# An Antibody Fv Against a DUF6471 Protein, Change by Change

Target, a DUF6471 domain-containing protein from Betaproteobacteria: MVAVRRDWNIEARRLLKREMASAGVGYEELSAALLLQGLNLSPKVLANKVNRGTFTLAFFMQCMAILKVGQVRLA

Starting design, an antibody Fv with chains VH and VL: VH: QVQLQQSGAELVKPGASVKLSCKASGYTITGFIIYWVKQRPGQGLEWIGEINARDGSTNFNEKFKSKATLTVDKSSSTAYMQLSSLTSEDSAVYYCTRGLLFFYWGQGTLVTVSA VL: DIQMTQSPASLSVSVGETVTITCRASENIGINLAWYQQKQGKSPQLLVYAVDKLKDGVPSRFSGSGSGTQYSLKINSLQSEDFGSYYCQHHDETTVTFGGGTKLEIK

A model of the two together, with the target as the first chain:
């Protein structure tokens, strides 16, 4: 039996986008909040970073803090 | 397409309480902060306080801490503000807002306190 | 608590003029400053955040500037839809403070 190989970059993208959608937060709003924390990413640059799915865990954790997410389900 | 729908105008007597509602649609209200803002007729904006819909924690402008009580009902995606011991100074339009930087505003609820 | 002092309180101007509204904070607030527009009978709407970042959809005739305790909103070549009230706002993790507002009226 051949196992289907998962693309973990796609999984990471899906997870961050899921939490954004659940909070009703788009890229402009997330970009603004990140800027107030000292991370200057335009909405377009932020969208590209999210869509690549290669962001660090630290970046993900910062986004979760901004979105007030204390717990994330991986399924 | 986040939308905030607020309850209708209230005409109330001094000394009474009123409970205002702010219903969120276009997403689940579980992951966000709802802010409340007061605007007296012909005057500016005052922040009342906020509630984190995820855990119910609140933060208030000290001026309103004894006046306002904030709650959230997650099952109906509705935030509430109760105003107690009403006086004429409480006559105002009250807005709810949502967002990391007040990106989305409800339409406002007029409260009139009249003897 | 941080106080925000906004001036002028009202301003009577004609279409096509350039307008500057100022906001002074009681202490250094860094980039934690926003501007809101409120048209008569409507809810406030975010115009500028982080001092100089225009919210998506806001015309380029609007600009924000400032640092420390002094901030400004400038409207170049005023349009008829720009009349209304304008508010500056300080927002950090613990407090939200609005300026007293500026009513922009047709001359």

Residues are numbered sequentially along each chain. No laboratory measurement enters these notes: the structures and the effects on binding are all computational predictions.

The site on the target was a pair of helical stretches and the loops beside them. Much of it was small or greasy: Ala23, Gly24, Ala32, Ala33, Leu35, Leu36 and Ile66. Two acidic residues, Glu28 and Glu29, sat among these, and Lys68 lay at one edge. In the starting model, VH covered the Ala23–Gly24 turn, Glu29 and Lys68, while VL covered Glu28, Ala32 and Leu35. One feature stood out: VL Asp56, itself acidic, lay close to the target's Glu28.

Each candidate below was built from the baseline, the best design so far. A candidate predicted to bind better became the new baseline; otherwise the baseline stayed.

## VL: serine in place of Tyr49

This change was predicted to weaken binding, so the starting design remained the baseline. Tyr49 had rested against the target's Ala32, and Ser49 only grazed it. The likely reason is size: serine is too small to replace the tyrosine ring's contact.

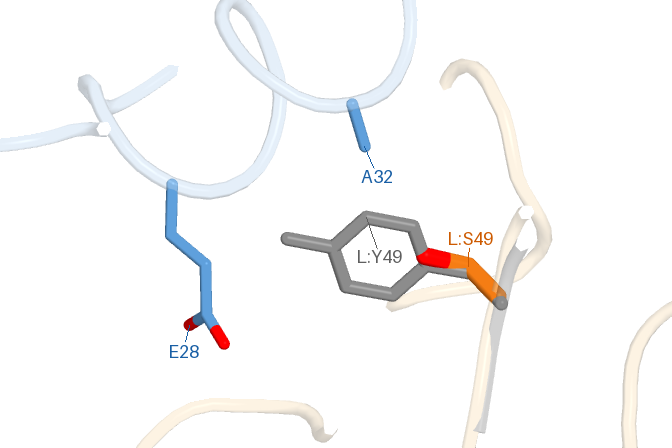
VL Tyr49 to serine, with the old side chain in gray, the new one in orange and the target's Glu28 and Ala32 in blue. The close-ups each come from a single predicted structure, whose polar contacts are dashed; the discussion ignores those that don't recur across predictions.

## VL: arginine in place of Asn32, phenylalanine in place of Asp56

Together, these changes were predicted to improve binding, and the candidate became the baseline. Arg32 lay against the target's Leu36, which Asn32 had hardly reached. Phe56 kept the backbone hydrogen bond to Glu28 while removing a negative charge from beside that acidic residue. Relief of charge repulsion probably helped, but the two changes were not separated.

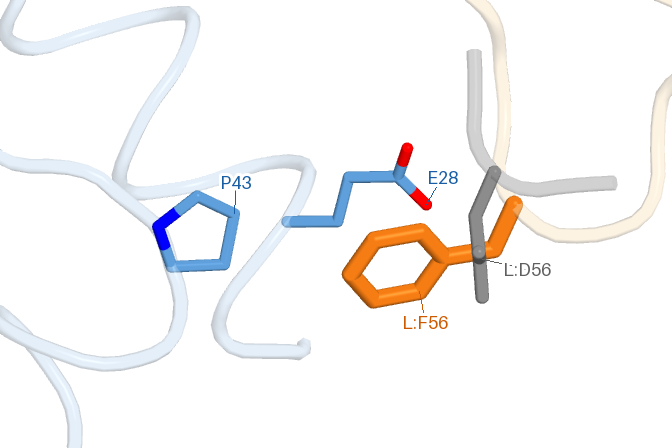
VL Asp56 to phenylalanine, shown with the target's Glu28 and Pro43.

## VH: leucine in place of Tyr27, tyrosine in place of Phe102

The predicted effect was strongly negative, and the baseline stayed. Tyr27 had sat on the target's Ala23; Leu27 held no steady contact. Phe102 had touched Glu28, Glu29 and Ala32, but Tyr102 kept only Glu29 and lost its backbone hydrogen bond there. Either loss could have contributed, and this pair alone could not apportion the blame.

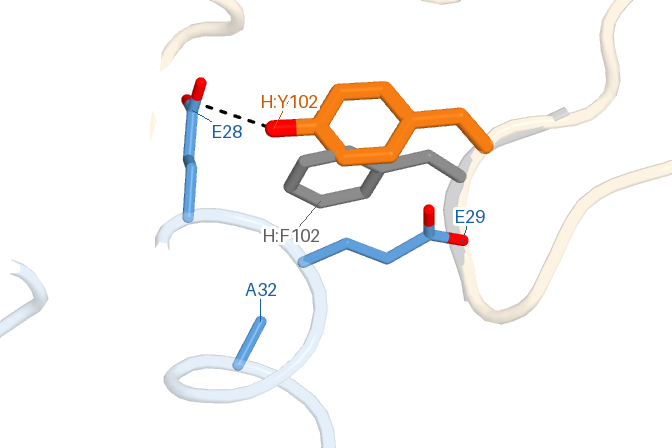
VH Phe102 to tyrosine, shown with the target's Glu28, Glu29 and Ala32.

## VH: tyrosine in place of Phe102

On its own, this change was also predicted to impair binding, though less severely than the pair, and the baseline was kept. Tyr102 lost its steady contacts with Glu28, Glu29 and Ala32, along with the backbone bond to Glu29. The added hydroxyl may have suited this partly greasy spot poorly. The comparison also suggests that Leu27 had done harm of its own.

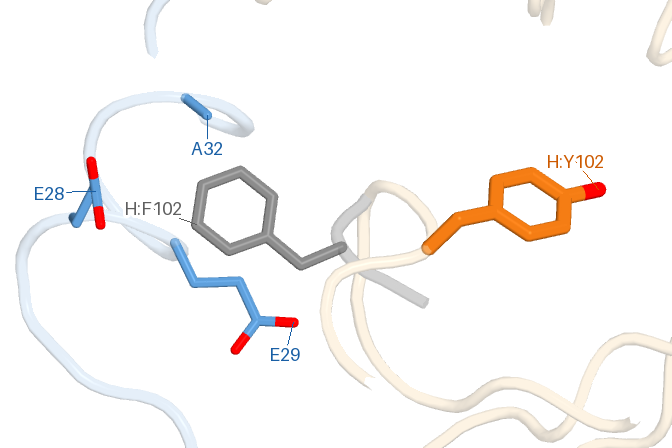
VH Phe102 to tyrosine as a single change, shown with the target's Glu28, Glu29 and Ala32.

## VH: methionine in place of Tyr27; VL: leucine in place of Ile31

Computed binding went up, and this candidate became the baseline. The contacts do not explain why. Met27 merely grazed the target's Ala21, Leu31 kept Leu35 but gave up Leu36, and nearby VH hydrogen bonds to Ser22 disappeared. Which change helped was still open.

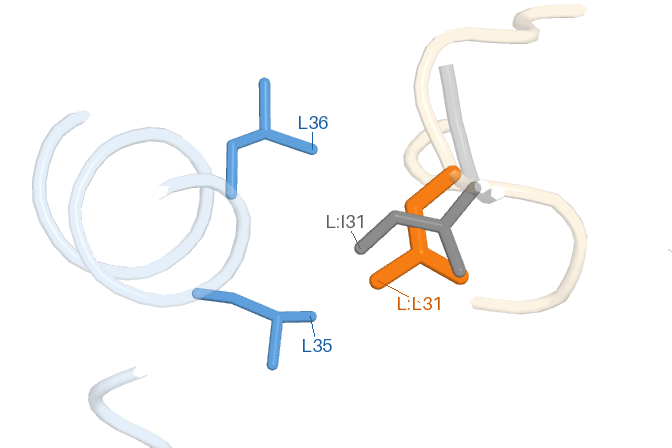
VL Ile31 to leucine, shown with the target's Leu35 and Leu36.

## VH: leucine in place of Phe32

This candidate was predicted to bind less well than the baseline, which stayed. Phe32 had covered both Ala23 and Gly24 of the target; Leu32 reached only Ala23. VH Leu101 and Phe102 also lost their backbone hydrogen bonds to Glu29. The smaller, non-aromatic side chain probably covered the turn less well.

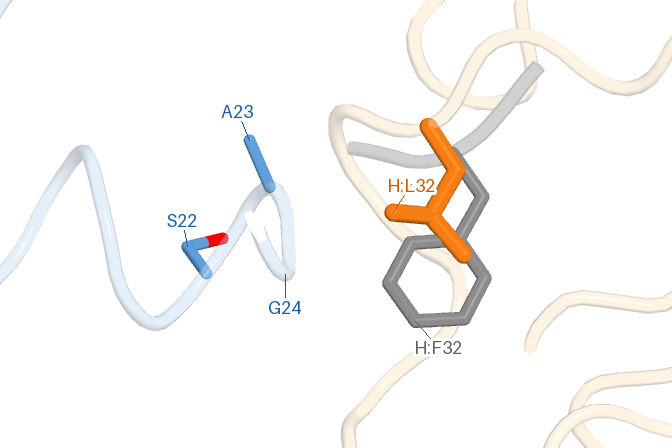
VH Phe32 to leucine, shown with the target's Ser22, Ala23 and Gly24.

## VL: isoleucine in place of Leu31

Restoring the original residue was predicted to weaken binding, so Leu31 remained in the baseline. This isolated the VL position: leucine was favored over isoleucine there. Yet Ile31 touched both Leu35 and Leu36, and VH Arg98 regained a salt bridge with Glu29. More contacts did not mean a better prediction, and the model offers no clear reason.

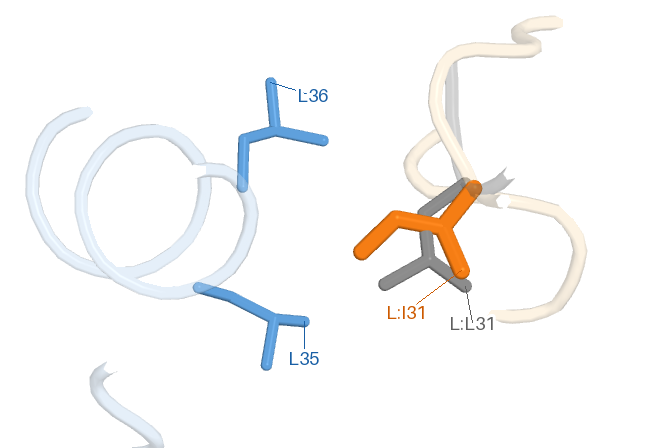
VL Leu31 to isoleucine, shown with the target's Leu35 and Leu36.

## VH: glutamine in place of Asn52; VL: phenylalanine in place of Lys53

The predicted effect of this pair was negative, and the baseline stood. Locally both residues gained: Gln52 lay against Lys68 and hydrogen-bonded to its backbone, and Phe53 settled on Leu35. Elsewhere, VH Phe32 lost Ala23, Leu101 lost its backbone bond to Glu29, and Phe102 lost Glu28. Those losses may have outweighed the gains, but neither change was tested alone.

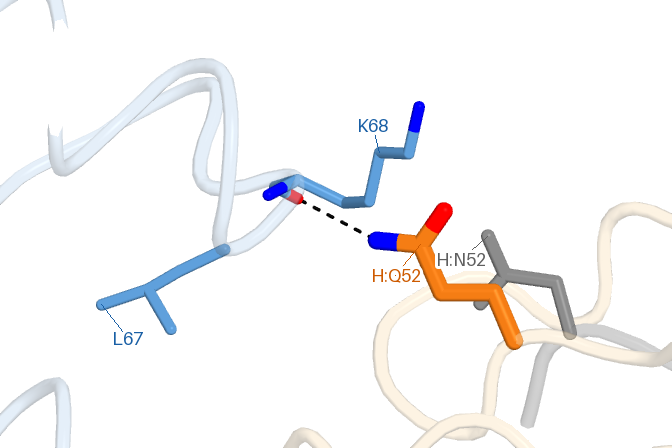
VH Asn52 to glutamine, shown with the target's Leu67 and Lys68.

## VH: glutamine in place of Arg98

Computed binding was essentially unchanged, and the baseline was retained. Arg98's side chain had hydrogen-bonded to the backbone of the target's Gly24; Gln98 only skimmed Ala23 and Gly24. Arginine's positive charge therefore seemed to add little here, at least when the replacement was neutral and polar.

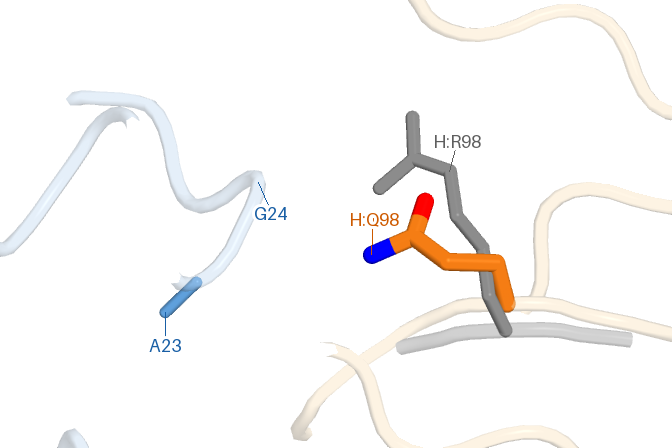
VH Arg98 to glutamine, shown with the target's Ala23 and Gly24.

## VH: isoleucine in place of Phe32, phenylalanine in place of Leu100

This pair was predicted to impair binding, leaving the baseline in place. Phe100 widened its contact, adding Ala33 and Leu67 to Val25, Glu29 and Ile66. Ile32, however, only brushed Ala23. Since leucine at position 32 had also been unfavorable, loss of the aromatic ring there is a plausible cause, though the effect of Phe100 stayed hidden.

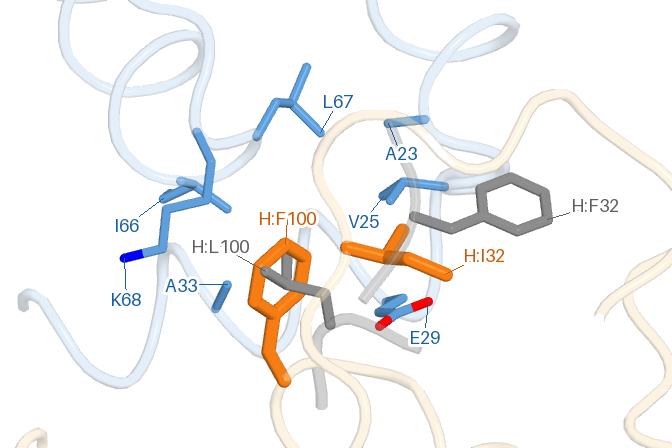
VH Leu100 to phenylalanine and Phe32 to isoleucine, shown with the target's Ala23, Val25, Glu29, Ala33, Ile66, Leu67 and Lys68.

## VL: methionine in place of Leu31

The prediction barely moved, and the baseline did not change. Met31 rested against the target's Leu35 just as Leu31 had. Both side chains are flexible and greasy, which may be why they were interchangeable here.

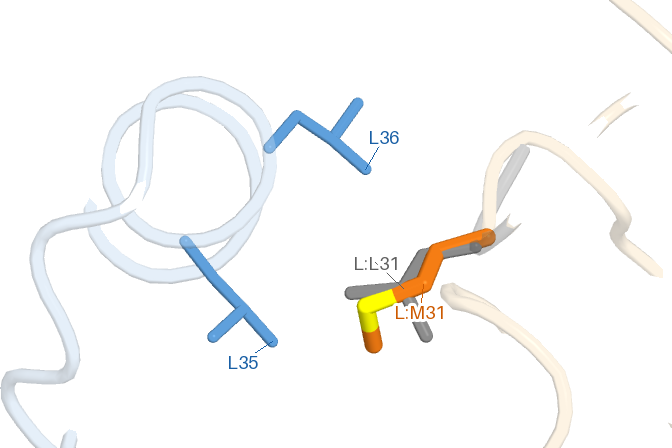
VL Leu31 to methionine, shown with the target's Leu35 and Leu36.

## VH: tryptophan in place of Met27; VL: lysine in place of Tyr49

Computed binding went down sharply, and the baseline held. Tyr49 had touched Glu28 and Ala32 and hydrogen-bonded to Glu28. In the candidate, neither new residue could be placed reliably. Lysine's positive charge might have been expected to suit Glu28, so charge does not account for the result, and the two changes cannot be told apart.

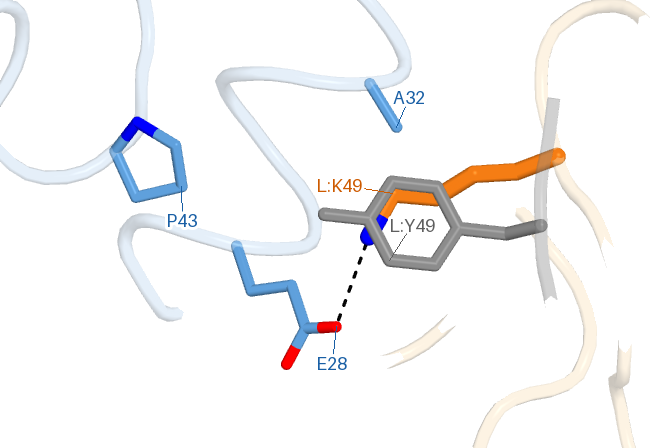
VL Tyr49 to lysine, shown with the target's Glu28, Ala32 and Pro43.

## VH: tyrosine in place of Leu100

This single change was predicted to strengthen binding, and it gave a new baseline. Leu100 had lain against Val25, Glu29 and Ile66. Tyr100 touched Ala23, Val25, Leu67 and Lys68, kept the backbone bond to Glu29, and added a side-chain hydrogen bond to the backbone of Leu67. Tyrosine's larger, partly polar side chain probably made both additions possible.

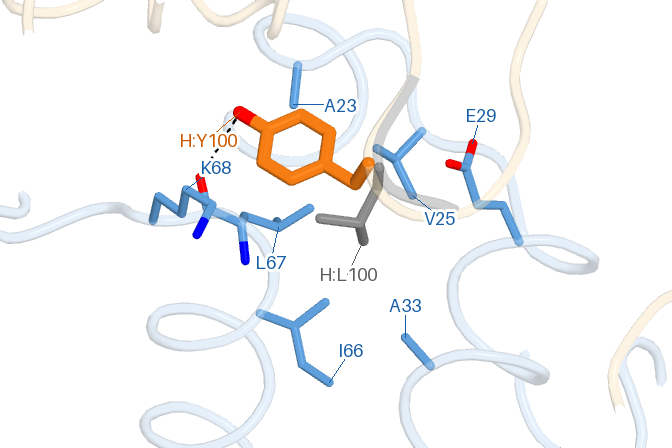
VH Leu100 to tyrosine, shown with the target's Ala23, Val25, Glu29, Ala33, Ile66, Leu67 and Lys68.

## VH: isoleucine in place of Phe32, tyrosine in place of Arg54

Binding was predicted to be much weaker, so the baseline stayed. The whole binder shifted on the target. Ile32 hardly met Ala23, Tyr54 only grazed Lys68, and Tyr100 lost Ala23 and Val25. Losing Phe32's bulk fits the earlier results at that position, but the share due to Tyr54 is unknown.

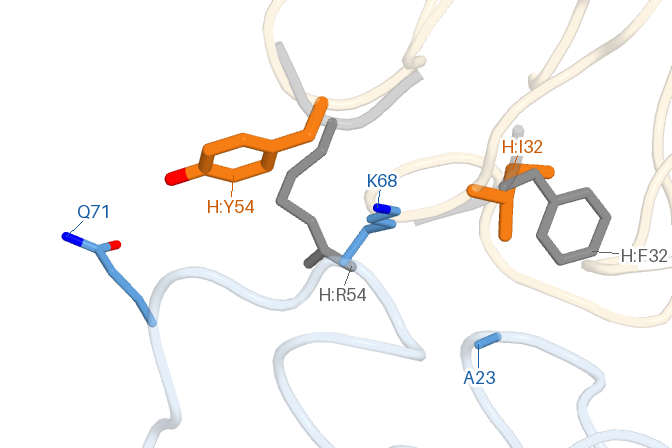
VH Arg54 to tyrosine and Phe32 to isoleucine, with the old binder laid onto the new pose and the target's Ala23, Lys68 and Gln71 drawn.

## VH: glutamate in place of Arg98, tyrosine in place of Phe102

The predicted effect was strongly negative, and the baseline was kept. Neither new residue had a dependable position in the model. Tyr102 had already been unfavorable alone in an earlier baseline. Glu98 probably made matters worse by bringing negative charge toward the target's acidic Glu29, whereas neutral Gln98 had been tolerated.

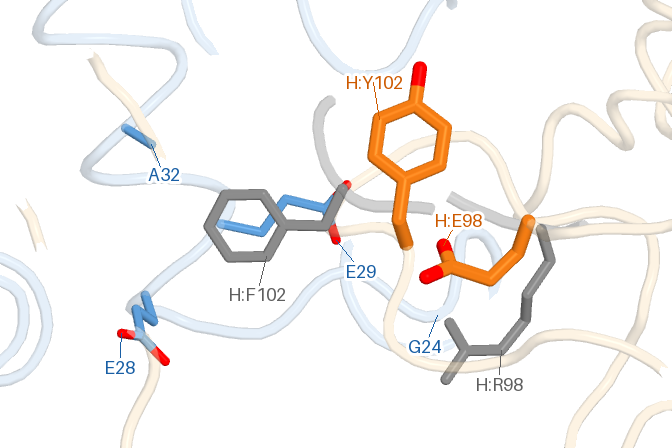
VH Phe102 to tyrosine and Arg98 to glutamate, laid onto the earlier design's pose, with the target's Gly24, Glu28, Glu29 and Ala32 drawn.

## VH: threonine in place of Arg54, tyrosine in place of Leu101

This pair, too, was predicted to impair binding severely, and the baseline remained. Tyr101 still lay against Ala32 and Leu36 but lost its backbone hydrogen bond to Glu29, and Thr54 held no steady contact. The binder shifted again, and Tyr100 lost Ala23 and Val25. The contacts do not show which change caused the shift.

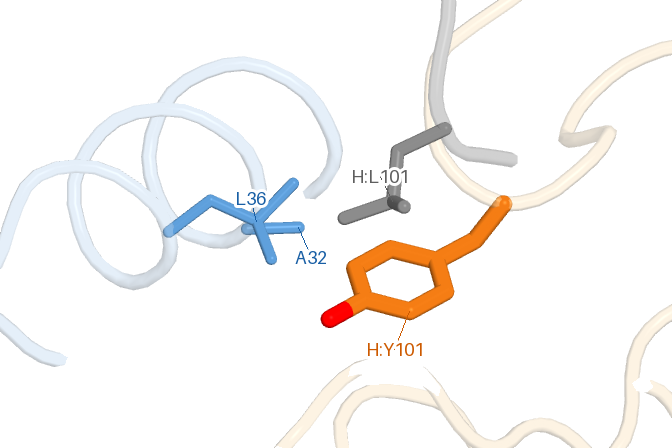
VH Leu101 to tyrosine, with the old binder laid onto the new pose and the target's Ala32 and Leu36 drawn.

## The final design

The best design was the candidate that introduced VH Tyr100. It carried Met27 and Tyr100 in VH, and Leu31, Arg32 and Phe56 in VL. Its binding was predicted to be far stronger than the starting design's.

Final design: VH: QVQLQQSGAELVKPGASVKLSCKASGMTITGFIIYWVKQRPGQGLEWIGEINARDGSTNFNEKFKSKATLTVDKSSSTAYMQLSSLTSEDSAVYYCTRGYLFFYWGQGTLVTVSA VL: DIQMTQSPASLSVSVGETVTITCRASENIGLRLAWYQQKQGKSPQLLVYAVDKLKFGVPSRFSGSGSGTQYSLKINSLQSEDFGSYYCQHHDETTVTFGGGTKLEIK

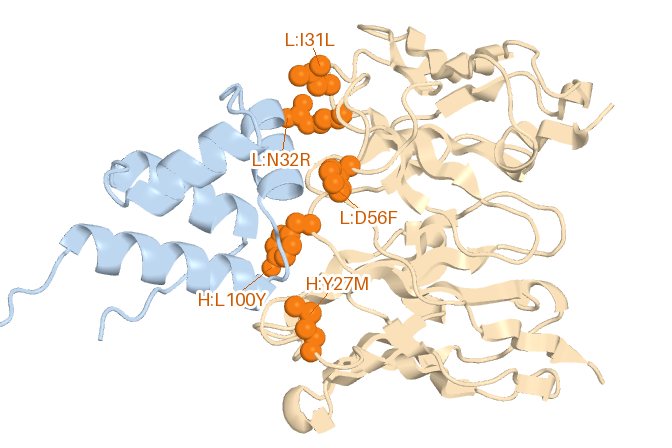
The whole final complex, with the target in pale blue, the binder in pale orange and the side chains that differ from the start as orange spheres.

## What this target wants from a binder

The predictions favor a greasy, largely aromatic VH surface over the target's Ala23–Gly24 turn and the Glu28–Leu36 helix. Position 32 wants phenylalanine: leucine alone was worse, and both pairs containing isoleucine were worse. Position 102 also wants phenylalanine, since tyrosine was unfavorable alone and in both pairs. Position 100 gained from tyrosine, which combined broad contact with a hydrogen bond.

In VL, position 31 favors leucine or methionine over isoleucine. Position 49 favors tyrosine: serine was worse alone, and lysine failed only as part of a pair. Arg32 and Phe56 improved the prediction together, so their separate worth is unknown.

The clearest thing to avoid is negative charge facing Glu28 and Glu29. Removing VL Asp56 and adding VH Glu98 both point that way, though each came with a second change. VH Arg98 itself could become glutamine at little predicted cost. VH positions 27, 54 and 101 remain unsettled, because their replacements were tried only in pairs. A last caution: several candidates gained contacts and were still predicted to bind worse, so a contact count is no substitute for comparing whole designs.